# An antibody Fv against a DUF4219 domain protein

This site asks a binder to handle opposite charges and nonpolar surface together. A short acidic loop lies among helices that present lysine and arginine, tryptophan rings, and stretches of alanine and glycine with little side chain to grip. The target is a DUF4219 domain-containing protein from *Peronospora matthiolae*, possibly a single domain of it.

Target sequence: MSPKNDSGFKVEPFDGSNYGLWSYKMKMYLMSKGLWGAIAGDETTSAAKEQQAHAAIVLNLRDSQLMHVIDSATAREAWGRLARFHHSHDMANRLC

Starting antibody Fv: VH: QVQLVQSGAEVKKPGSSVKVSCKSSGGSISKRAFSWVRQAPGQGLDWMGGIDLVYDTIAYAQKFQGRVTISADIFSNTAYMELNSLTSEDTAVYFCARLRRNNTIPAMAVWGQGTTVTVSS VL: QSALTQPPAVSGTPGQRVTISCSGSDSNIGDMYVNWYQQFPGTAPKLLIYSNNKRPSVVPDRFSGSKSGTSASLAISGLQSEDEAEYYCAAWDIYLQEAVFGGGTQLTVL

A model of the two together, with the target as the first chain:
Amino acid sequence: MSPKNDSGFKVEPFDGSNYGLWSYKMKMYLMSKGLWGAIAGDETTSAAKEQQAHAAIVLNLRDSQLMHVIDSATAREAWGRLARFHHSHDMANRLC
Amino acid sequence: QVQLVQSGAEVKKPGSSVKVSCKSSGGSISKRAFSWVRQAPGQGLDWMGGIDLVYDTIAYAQKFQGRVTISADIFSNTAYMELNSLTSEDTAVYFCARLRRNNTIPAMAVWGQGTTVTVSS
Amino acid sequence: QSALTQPPAVSGTPGQRVTISCSGSDSNIGDMYVNWYQQFPGTAPKLLIYSNNKRPSVVPDRFSGSKSGTSASLAISGLQSEDEAEYYCAAWDIYLQEAVFGGGTQLTVL
Repeated sequence: MSPKNDSGFKVEPFDGSNYGLWSYKMKMYLMSKGLWGAIAGDETTSAAKEQQAHAAIVLNLRDSQLMHVIDSATAREAWGRLARFHHSHDMANRLC
Repeated sequence: QVQLVQSGAEVKKPGSSVKVSCKSSGGSISKRAFSWVRQAPGQGLDWMGGIDLVYDTIAYAQKFQGRVTISADIFSNTAYMELNSLTSEDTAVYFCARLRRNNTIPAMAVWGQGTTVTVSS
Repeated sequence: QSALTQPPAVSGTPGQRVTISCSGSDSNIGDMYVNWYQQFPGTAPKLLIYSNNKRPSVVPDRFSGSKSGTSASLAISGLQSEDEAEYYCAAWDIYLQEAVFGGGTQLTVL
């Protein structure tokens, strides 16, 4: 089964594995929707696009990952929390 | 025209705390974001943390986590930074800065004059 | 050590074009916008460039910024003696969840 989103792009919901691949695909998805500016700090990002970016990230997370971002106020904060958690987790795994 | 006026210079003993104020004139802080940056003598700029009053978020640099508290009082139009457990390595000029826009990369557009904190016995 | 690397010093003569480099990583300059600050001795820093290449209205157009990959550059054309200052690049780092500065570059105008 290959469900499509409204743009024809697919990003499998993040379950905590393969963060590098998921984050790359998610970044490409946000760029394709004109939403990446909310993360990168583009000052022309409207409140509506900020909310869309935030929702797109959160709704692409399996329940196991939602706790990292559940009280994030912005898309950039949510993105950063996932990056920080999974970057630290990846570094610890590589050292073991 | 917005100005940020910081509290005056302080001399502190090791182990004590300092709380620096940053009062905004020419506009409410209620929809603004602020950063705190310090500069030790002859050294570069060191971001300590910041507060976003629209989203009620606070971020601290890892170097200062656990020792720094950033806050604001909308009624007095003042942002604050408190640093605990001071050592001589905390001797620096402490700056507050207002971001160009909230929820953007910290682009610190308006800066306070700086507050010199000297830590010596 | 600074998360962003700048040359400690650059120099030029009046009228020349100089550049100041800033090297970072994918987690900061690669993904995030870059800001530049100018600081004269004994004063607070001043925002010179934001969002990679945009100038506040009070900043002359001979200052320009650019970014490619994980590196950023500040260019100053028509160098003037008043440009002698310390220059810092800055960016948000996604992994650290904090703003990071370069170590600073002292520009001397000969």

Nothing here is measured in a laboratory: structures and outcomes alike are computational predictions. Numbering is sequential along each chain. Binder residues are marked HC (heavy chain) or LC (light chain), and unmarked residues belong to the target. A script chooses the mutations and applies them to the best design so far, initially the starting Fv.

## Light-chain loops and heavy-chain partners

In the HC T104K, LC Y33W variant, predicted recognition of the target is far poorer than in the starting design. HC T104 in CDR-H3 originally makes a backbone hydrogen bond to R76. LC Y33 in CDR-L1 lies against A40, G41 and D42, hydrogen bonding to D42 and, backbone to backbone, to A40. The variant has no reliable modelled position on the target. Lysine may be repelled by R76, or tryptophan may crowd the loop.

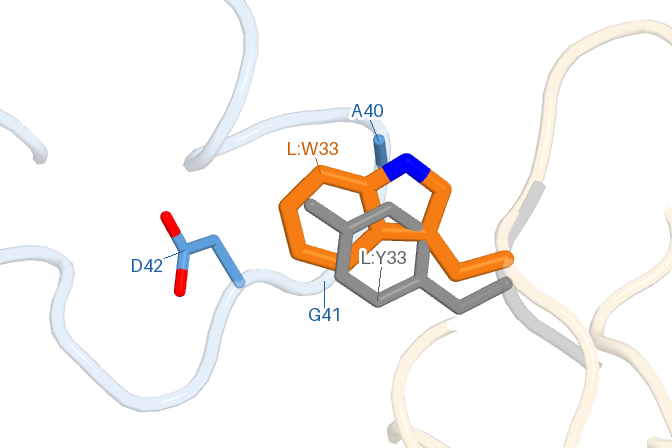
LC Y33W is shown beside A40, G41 and D42, with the old side chain gray, the new one orange and target residues blue. Dashes in these pictures mark polar contacts in a single prediction; the discussion ignores those that don't recur across predictions.

What HC I105V with LC D31W, I94L and Y95W does to predicted binding is weaken it greatly. Before mutation, HC I105 rests on A40 and G41, while LC D31 forms a salt bridge with K27 and touches W36. In CDR-L3, LC I94 meets W79 and LC Y95 meets H87. No dependable complex emerges. Losing the charge pair is a plausible cause, although all these contacts change shape at once.

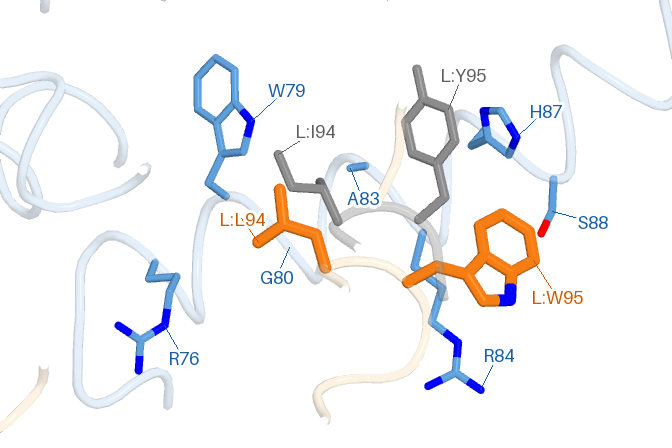
LC Y95W and I94L are shown with W79, G80, A83, R84 and H87.

Against the target, LC Y33F with LC S51L makes for a much worse predicted binder. Phenylalanine keeps the ring on the A40–D42 stretch but lacks the hydroxyl, and leucine adds bulk at a CDR-L2 position with no consistent target contact. The variant's placement is uncertain, so neither mutation can be singled out.

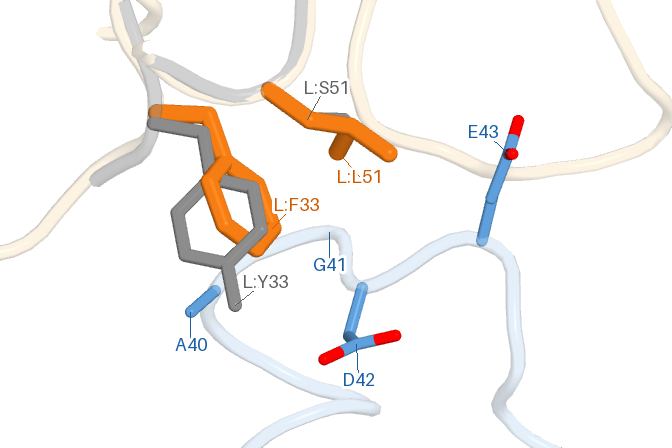
LC Y33F and S51L are overlaid on the earlier pose, near A40 through E43.

In the HC Y55D, HC N103R variant, computed recognition is poorer than in the best design so far. HC Y55 in CDR-H2 covers A73 and T74, whereas aspartate only grazes A73. HC N103 brushes R76, and the longer arginine makes only glancing contact with A73, T74 and R76. LC Q97 also leaves G80. A broad ring appears to be exchanged for charges that find no partner.

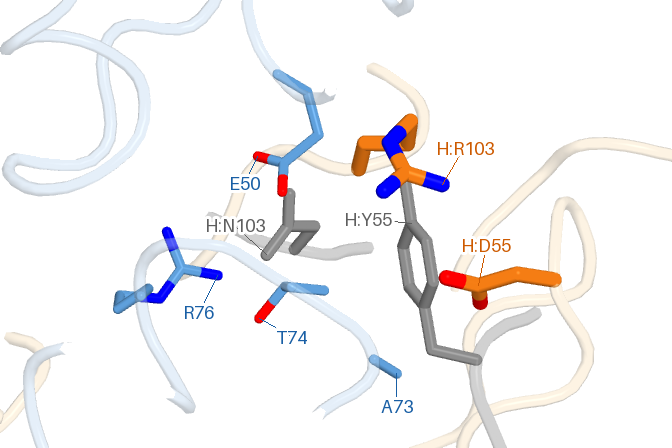
HC N103R and Y55D are shown with E50, A73, T74 and R76.

HC T104K with LC W92R is predicted to weaken binding sharply. Both original residues engage R76, HC T104 through its backbone and LC W92 through packing. The variant cannot be placed with confidence. An aromatic ring suits an arginine neighbour, whereas added positive charges are likely to repel it.

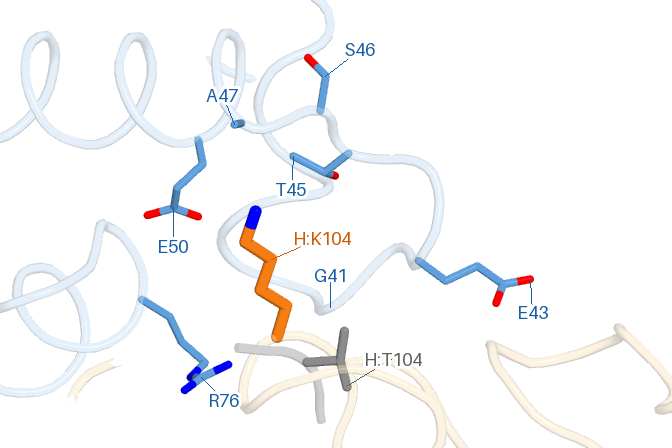
HC T104K is shown with E43, T45, E50 and R76.

HC T57E with LC I94Y makes for a far worse modelled binder. HC T57 lies at the fringe of A73 and E77, and LC I94 sits against W79. With no trustworthy new pose, the explanation is tentative: glutamate may repel E77, or tyrosine may be too large beside W79.

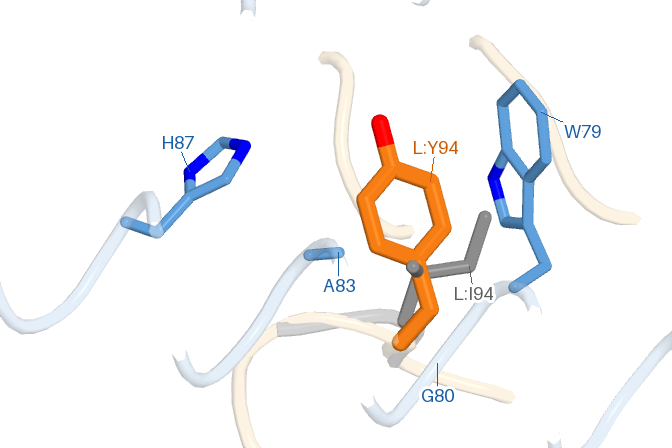
LC I94Y is shown with W79, G80, A83 and H87.

## CDR-H3, CDR-L1 and the acidic loop

In the HC R101G, HC A109G variant, predicted recognition improves, and this becomes the best design so far. HC R101 lies against E43 and hydrogen bonds to its backbone, while glycine hardly reaches it. HC position 109 has no persistent target contact before or after. The contacts do not explain the gain, though glycines may let CDR-H3 settle more comfortably.

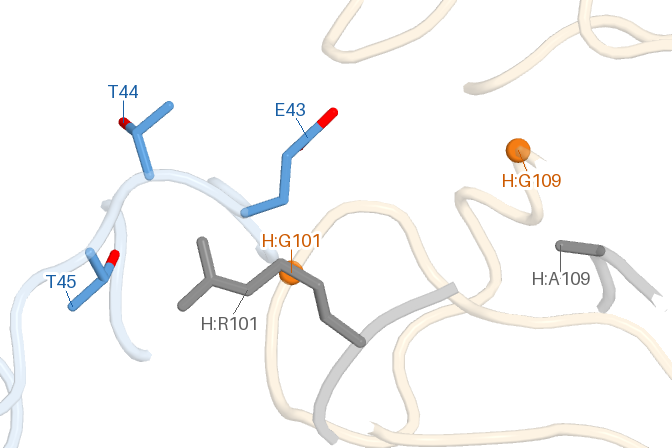
HC R101G and A109G are shown with E43, T44 and T45.

What HC N102D with LC Y33T does to expected binding is weaken it greatly. HC N102 only skims T45. LC Y33 still covers A40 through D42 and keeps its backbone bond to A40, though it no longer hydrogen bonds to D42. The variant lacks a credible pose. Threonine probably covers too little of the loop, and aspartate brings negative charge toward an acidic surface.

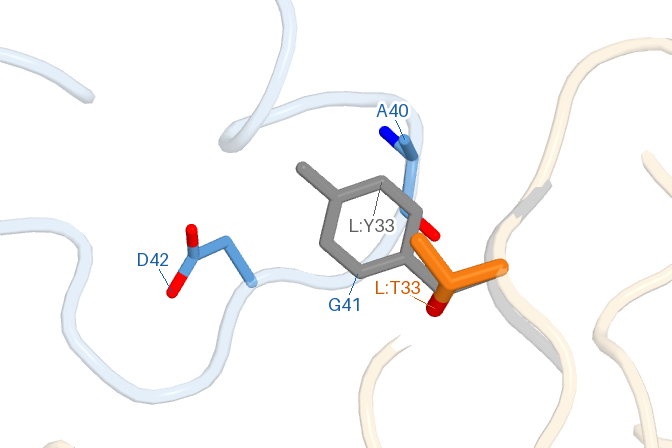
LC Y33T is overlaid on the earlier pose, beside A40, G41 and D42.

Against the target, HC N103E with LC M32K makes for a much worse predicted binder. HC N103 has no stable contact at this stage, while LC M32 rests on I39 and A40. The modelled complex becomes unreliable. Placing lysine's charge on that nonpolar patch could be costly, although the glutamate may also contribute.

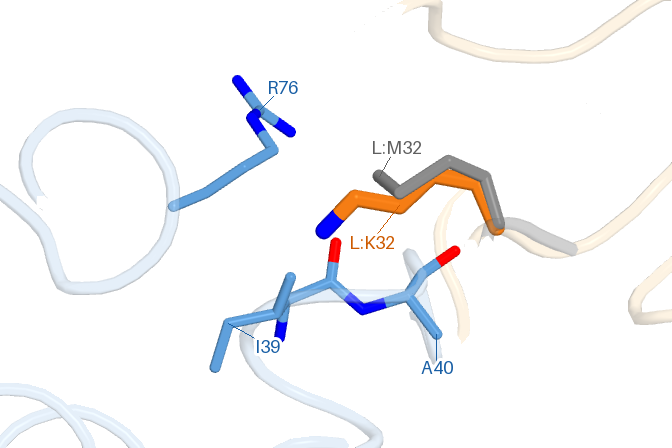
LC M32K is overlaid on the earlier pose, with I39, A40 and R76.

In the variant with HC P106V and LC Y33F and Y50V, computed recognition improves, and all three mutations are carried forward. LC F33 keeps the backbone bond to A40 and the packing on A40 and D42, but loses G41. Framework residue LC V50 meets E43 as the tyrosine did, and HC position 106 remains without a lasting contact. CDR-H3 changes partners: HC N103 takes over hydrogen bonding to R76 from HC T104, which now lies against E43.

Removing proline may permit this shift, but no mutation is isolated. The hydroxyl of LC Y33 is dispensable here, which suggests that the earlier LC Y33F result reflects LC S51L or the different CDR-H3.

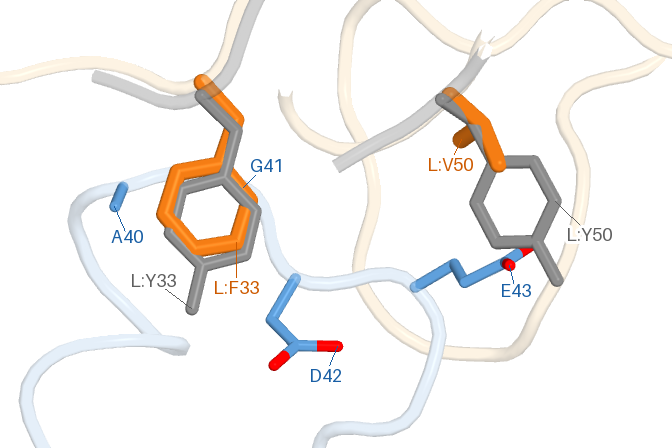
LC Y33F and Y50V are shown with A40 through E43.

## CDR-L3, the heavy-chain loops and the helical face

HC Y55M with LC Q97E is predicted to weaken binding. HC Y55 now spans E50 and T74, whereas methionine meets A73 and T74. LC E97 trades the glutamine's contact with G80 for a salt bridge to R84. HC N103 gains hydrogen bonds to T45 and the G37 backbone, while LC L96 loses its backbone bond to R84. That loss, or the missing tyrosine ring, may outweigh the new polar contacts.

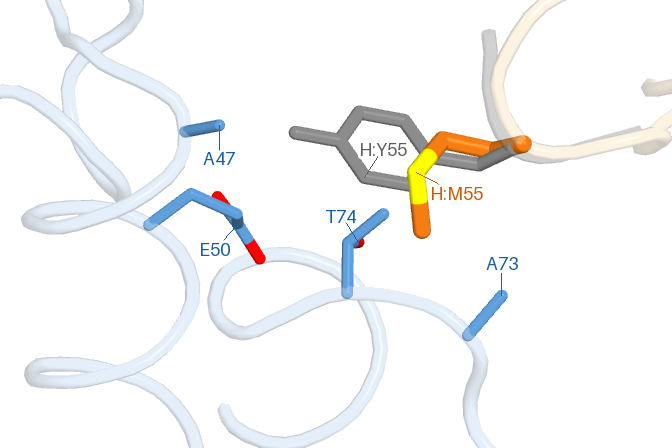
HC Y55M is shown with A47, E50, A73 and T74.

HC R100K with LC D31K, W92Y and Q97E makes for a far worse modelled binder. The original residues provide salt bridges from HC R100 to E43 and from LC D31 to K27, along with packing of LC W92 on R76 and LC Q97 on G80. No convincing pose remains. Charge reversal opposite K27 is the clearest suspect, since the other mutations are chemically milder.

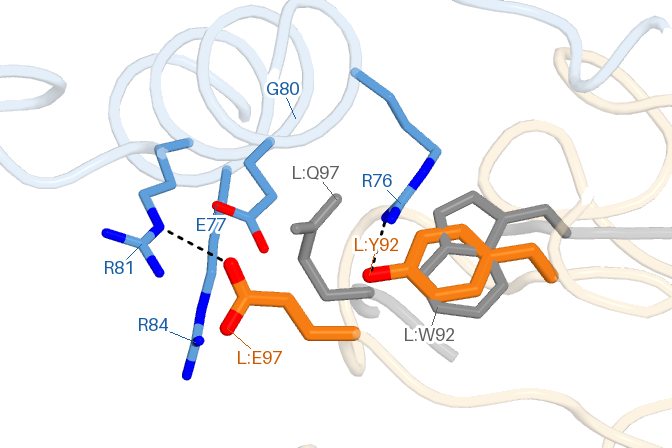
LC Q97E and W92Y are shown with R76, E77, G80 and R84.

In the HC G101I, LC Y95G variant, predicted recognition is far poorer. HC G101 is at the edge of E43, while LC Y95 lies across R84 and H87 and bonds to R84 through its backbone. The variant's position is unresolved. Glycine removes the whole ring from that helix, and branched isoleucine may restrict CDR-H3.

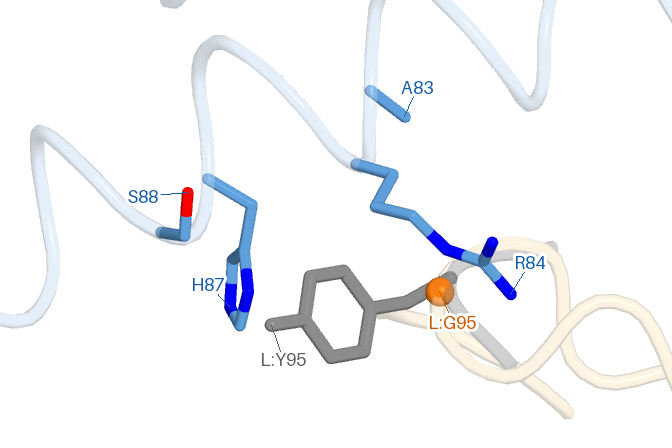
LC Y95G is overlaid on the earlier pose, with A83, R84, H87 and S88.

What HC Y55A with HC G101Y does to computed binding is weaken it greatly. Alanine is probably too short to replace the tyrosine on E50 and T74, and HC Y101 puts bulk where glycine scarcely meets E43. Either could be responsible, and the variant yields no reliable geometry to separate them.

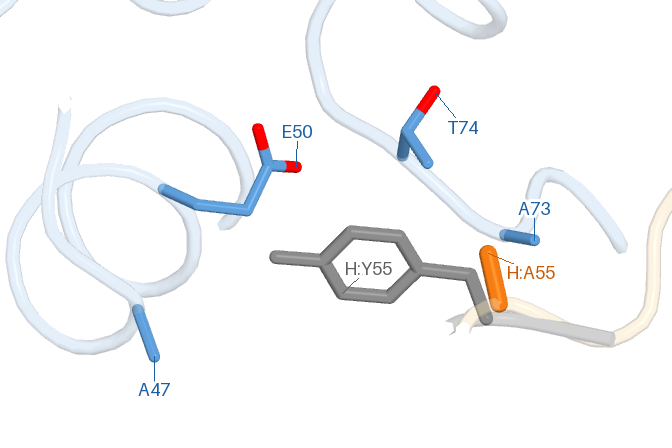
HC Y55A is shown with A47, E50, A73 and T74.

Against the target, HC I105T and A107G with LC Q97D make for a much worse predicted binder. HC I105 by now leans on R76, LC Q97 touches G80, and HC A107 has no regular contact. The variant does not settle into a clear pose. Smaller, polar threonine may support R76 poorly, but the other mutations could also matter.

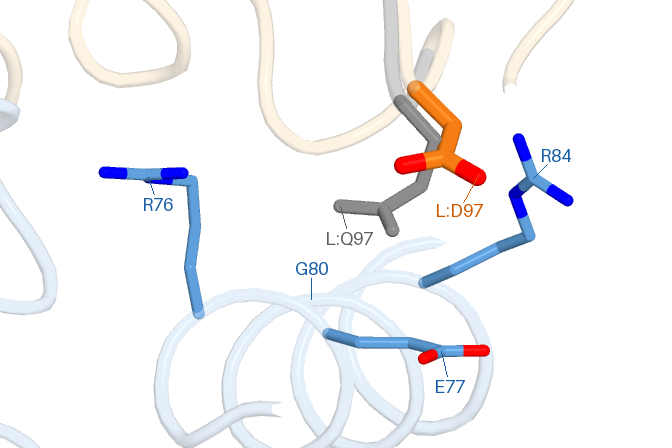
LC Q97D is overlaid on the earlier pose, with R76, E77, G80 and R84.

In the variant with HC L99G, T104G and A107G and LC Q97D, predicted recognition improves, giving a new best design so far. LC D97 moves from G80 to R84, where it packs and forms a salt bridge. HC G104 gives up E43, HC G107 just reaches it, and HC position 99 has no steady contact in either form. LC D31 gains a backbone bond to W36, and LC F33 extends onto G37. LC I94 takes over backbone bonding to R84 from LC Y95 and L96, while HC I105 leaves R76.

A less bulky CDR-H3 may let the light chain seat more closely. HC A107G and LC Q97D also occur in the preceding variant, so either HC I105T is harmful there or they depend on the additional glycines.

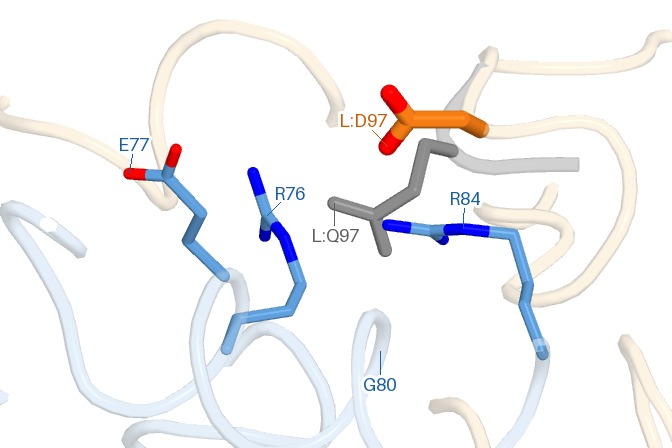
LC Q97D is shown with R76, E77, G80 and R84.

## Contacts at K27, W79 and T74

HC Y55R with LC D31W and I94D is predicted to weaken binding sharply. HC Y55 covers E50 and T74, LC D31 engages K27 and W36, and LC I94 lies on W79, G80 and A83 while its backbone bonds to R84. No secure pose is found. Tryptophan cannot pair with the charge of K27, and aspartate probably suits the nonpolar W79 patch poorly.

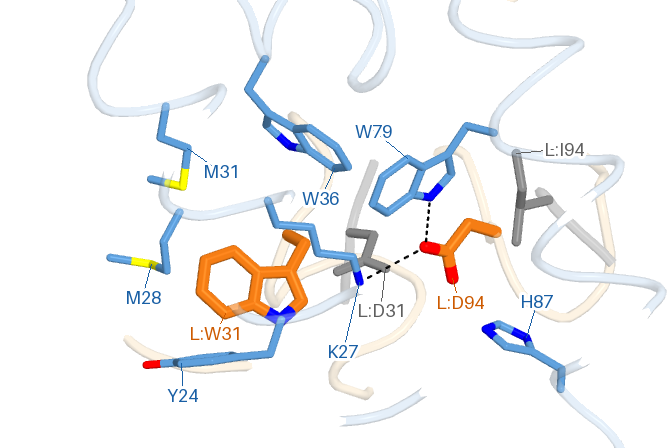
LC D31W and I94D are shown with Y24, K27, W36, W79 and H87.

HC Y55D with LC D31N makes for a far worse modelled binder. HC D55 retains T74 but loses E50. LC N31 reduces the K27 salt bridge to a hydrogen bond and loses both packing and backbone bonding with W36. Because asparagine is close to aspartate in size, charge probably matters here, although HC Y55D may share the cost.

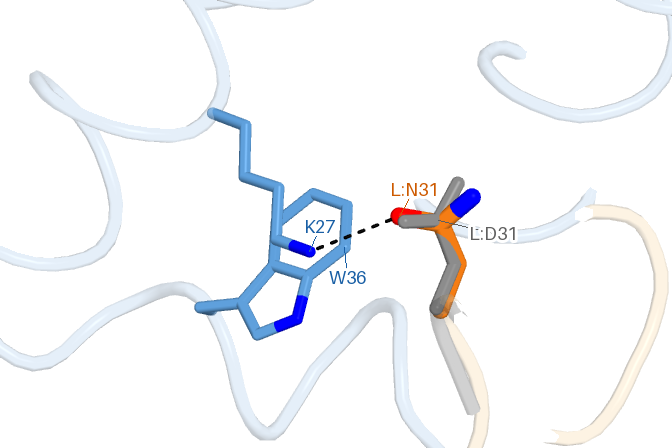
LC D31N is shown with K27 and W36.

## The final design

The best design overall carries HC L99G, R101G, T104G, P106V, A107G and A109G, with LC Y33F, Y50V and Q97D. Its interface is modelled with confidence, and its predicted binding is far better than that of the starting Fv.

Final sequences: VH: QVQLVQSGAEVKKPGSSVKVSCKSSGGSISKRAFSWVRQAPGQGLDWMGGIDLVYDTIAYAQKFQGRVTISADIFSNTAYMELNSLTSEDTAVYFCARGRGNNGIVGMGVWGQGTTVTVSS VL: QSALTQPPAVSGTPGQRVTISCSGSDSNIGDMFVNWYQQFPGTAPKLLIVSNNKRPSVVPDRFSGSKSGTSASLAISGLQSEDEAEYYCAAWDIYLDEAVFGGGTQLTVL

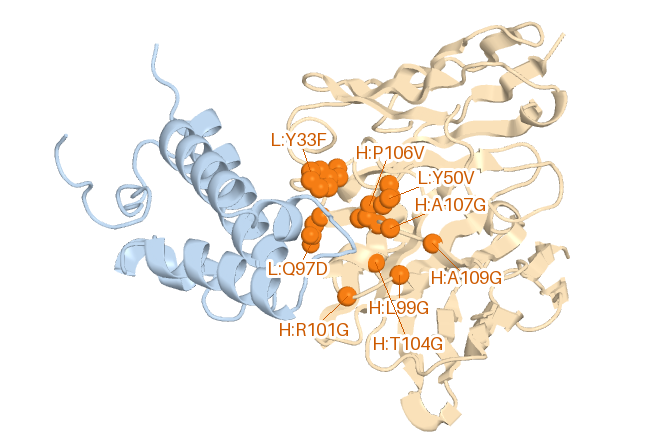
The final complex shows the target in pale blue, the binder in pale orange and side chains that differ from the start as orange spheres.

## What this target wants from a binder

The predictions favor an interface carried mainly by the light chain, with aspartates at LC 31 facing K27 and LC 97 facing R84. The second salt bridge is not sufficient alone, since it also appears in a poorer variant. Nonpolar packing comes from LC M32 on I39 and A40 and from LC I94 on W79, G80 and A83. Aromatic rings suit the remaining surfaces: LC F33 on G37, A40 and D42, LC W92 on R76, LC Y95 on A83 and H87, and HC Y55 on E50 and T74.

In CDR-H3, the predictions favor a glycine-rich loop with neutral, polar HC N103 hydrogen bonding to R76 and the D42 backbone. They disfavor removing the charge at LC 31, adding positive charge near R76, charging the nonpolar contacts, replacing HC Y55, removing the rings at LC 33 or 95, and putting bulk back at HC 101. Every variant combines mutations, so these preferences are inferences, best supported at HC Y55 and LC D31, where several different replacements all accompany poorer predictions.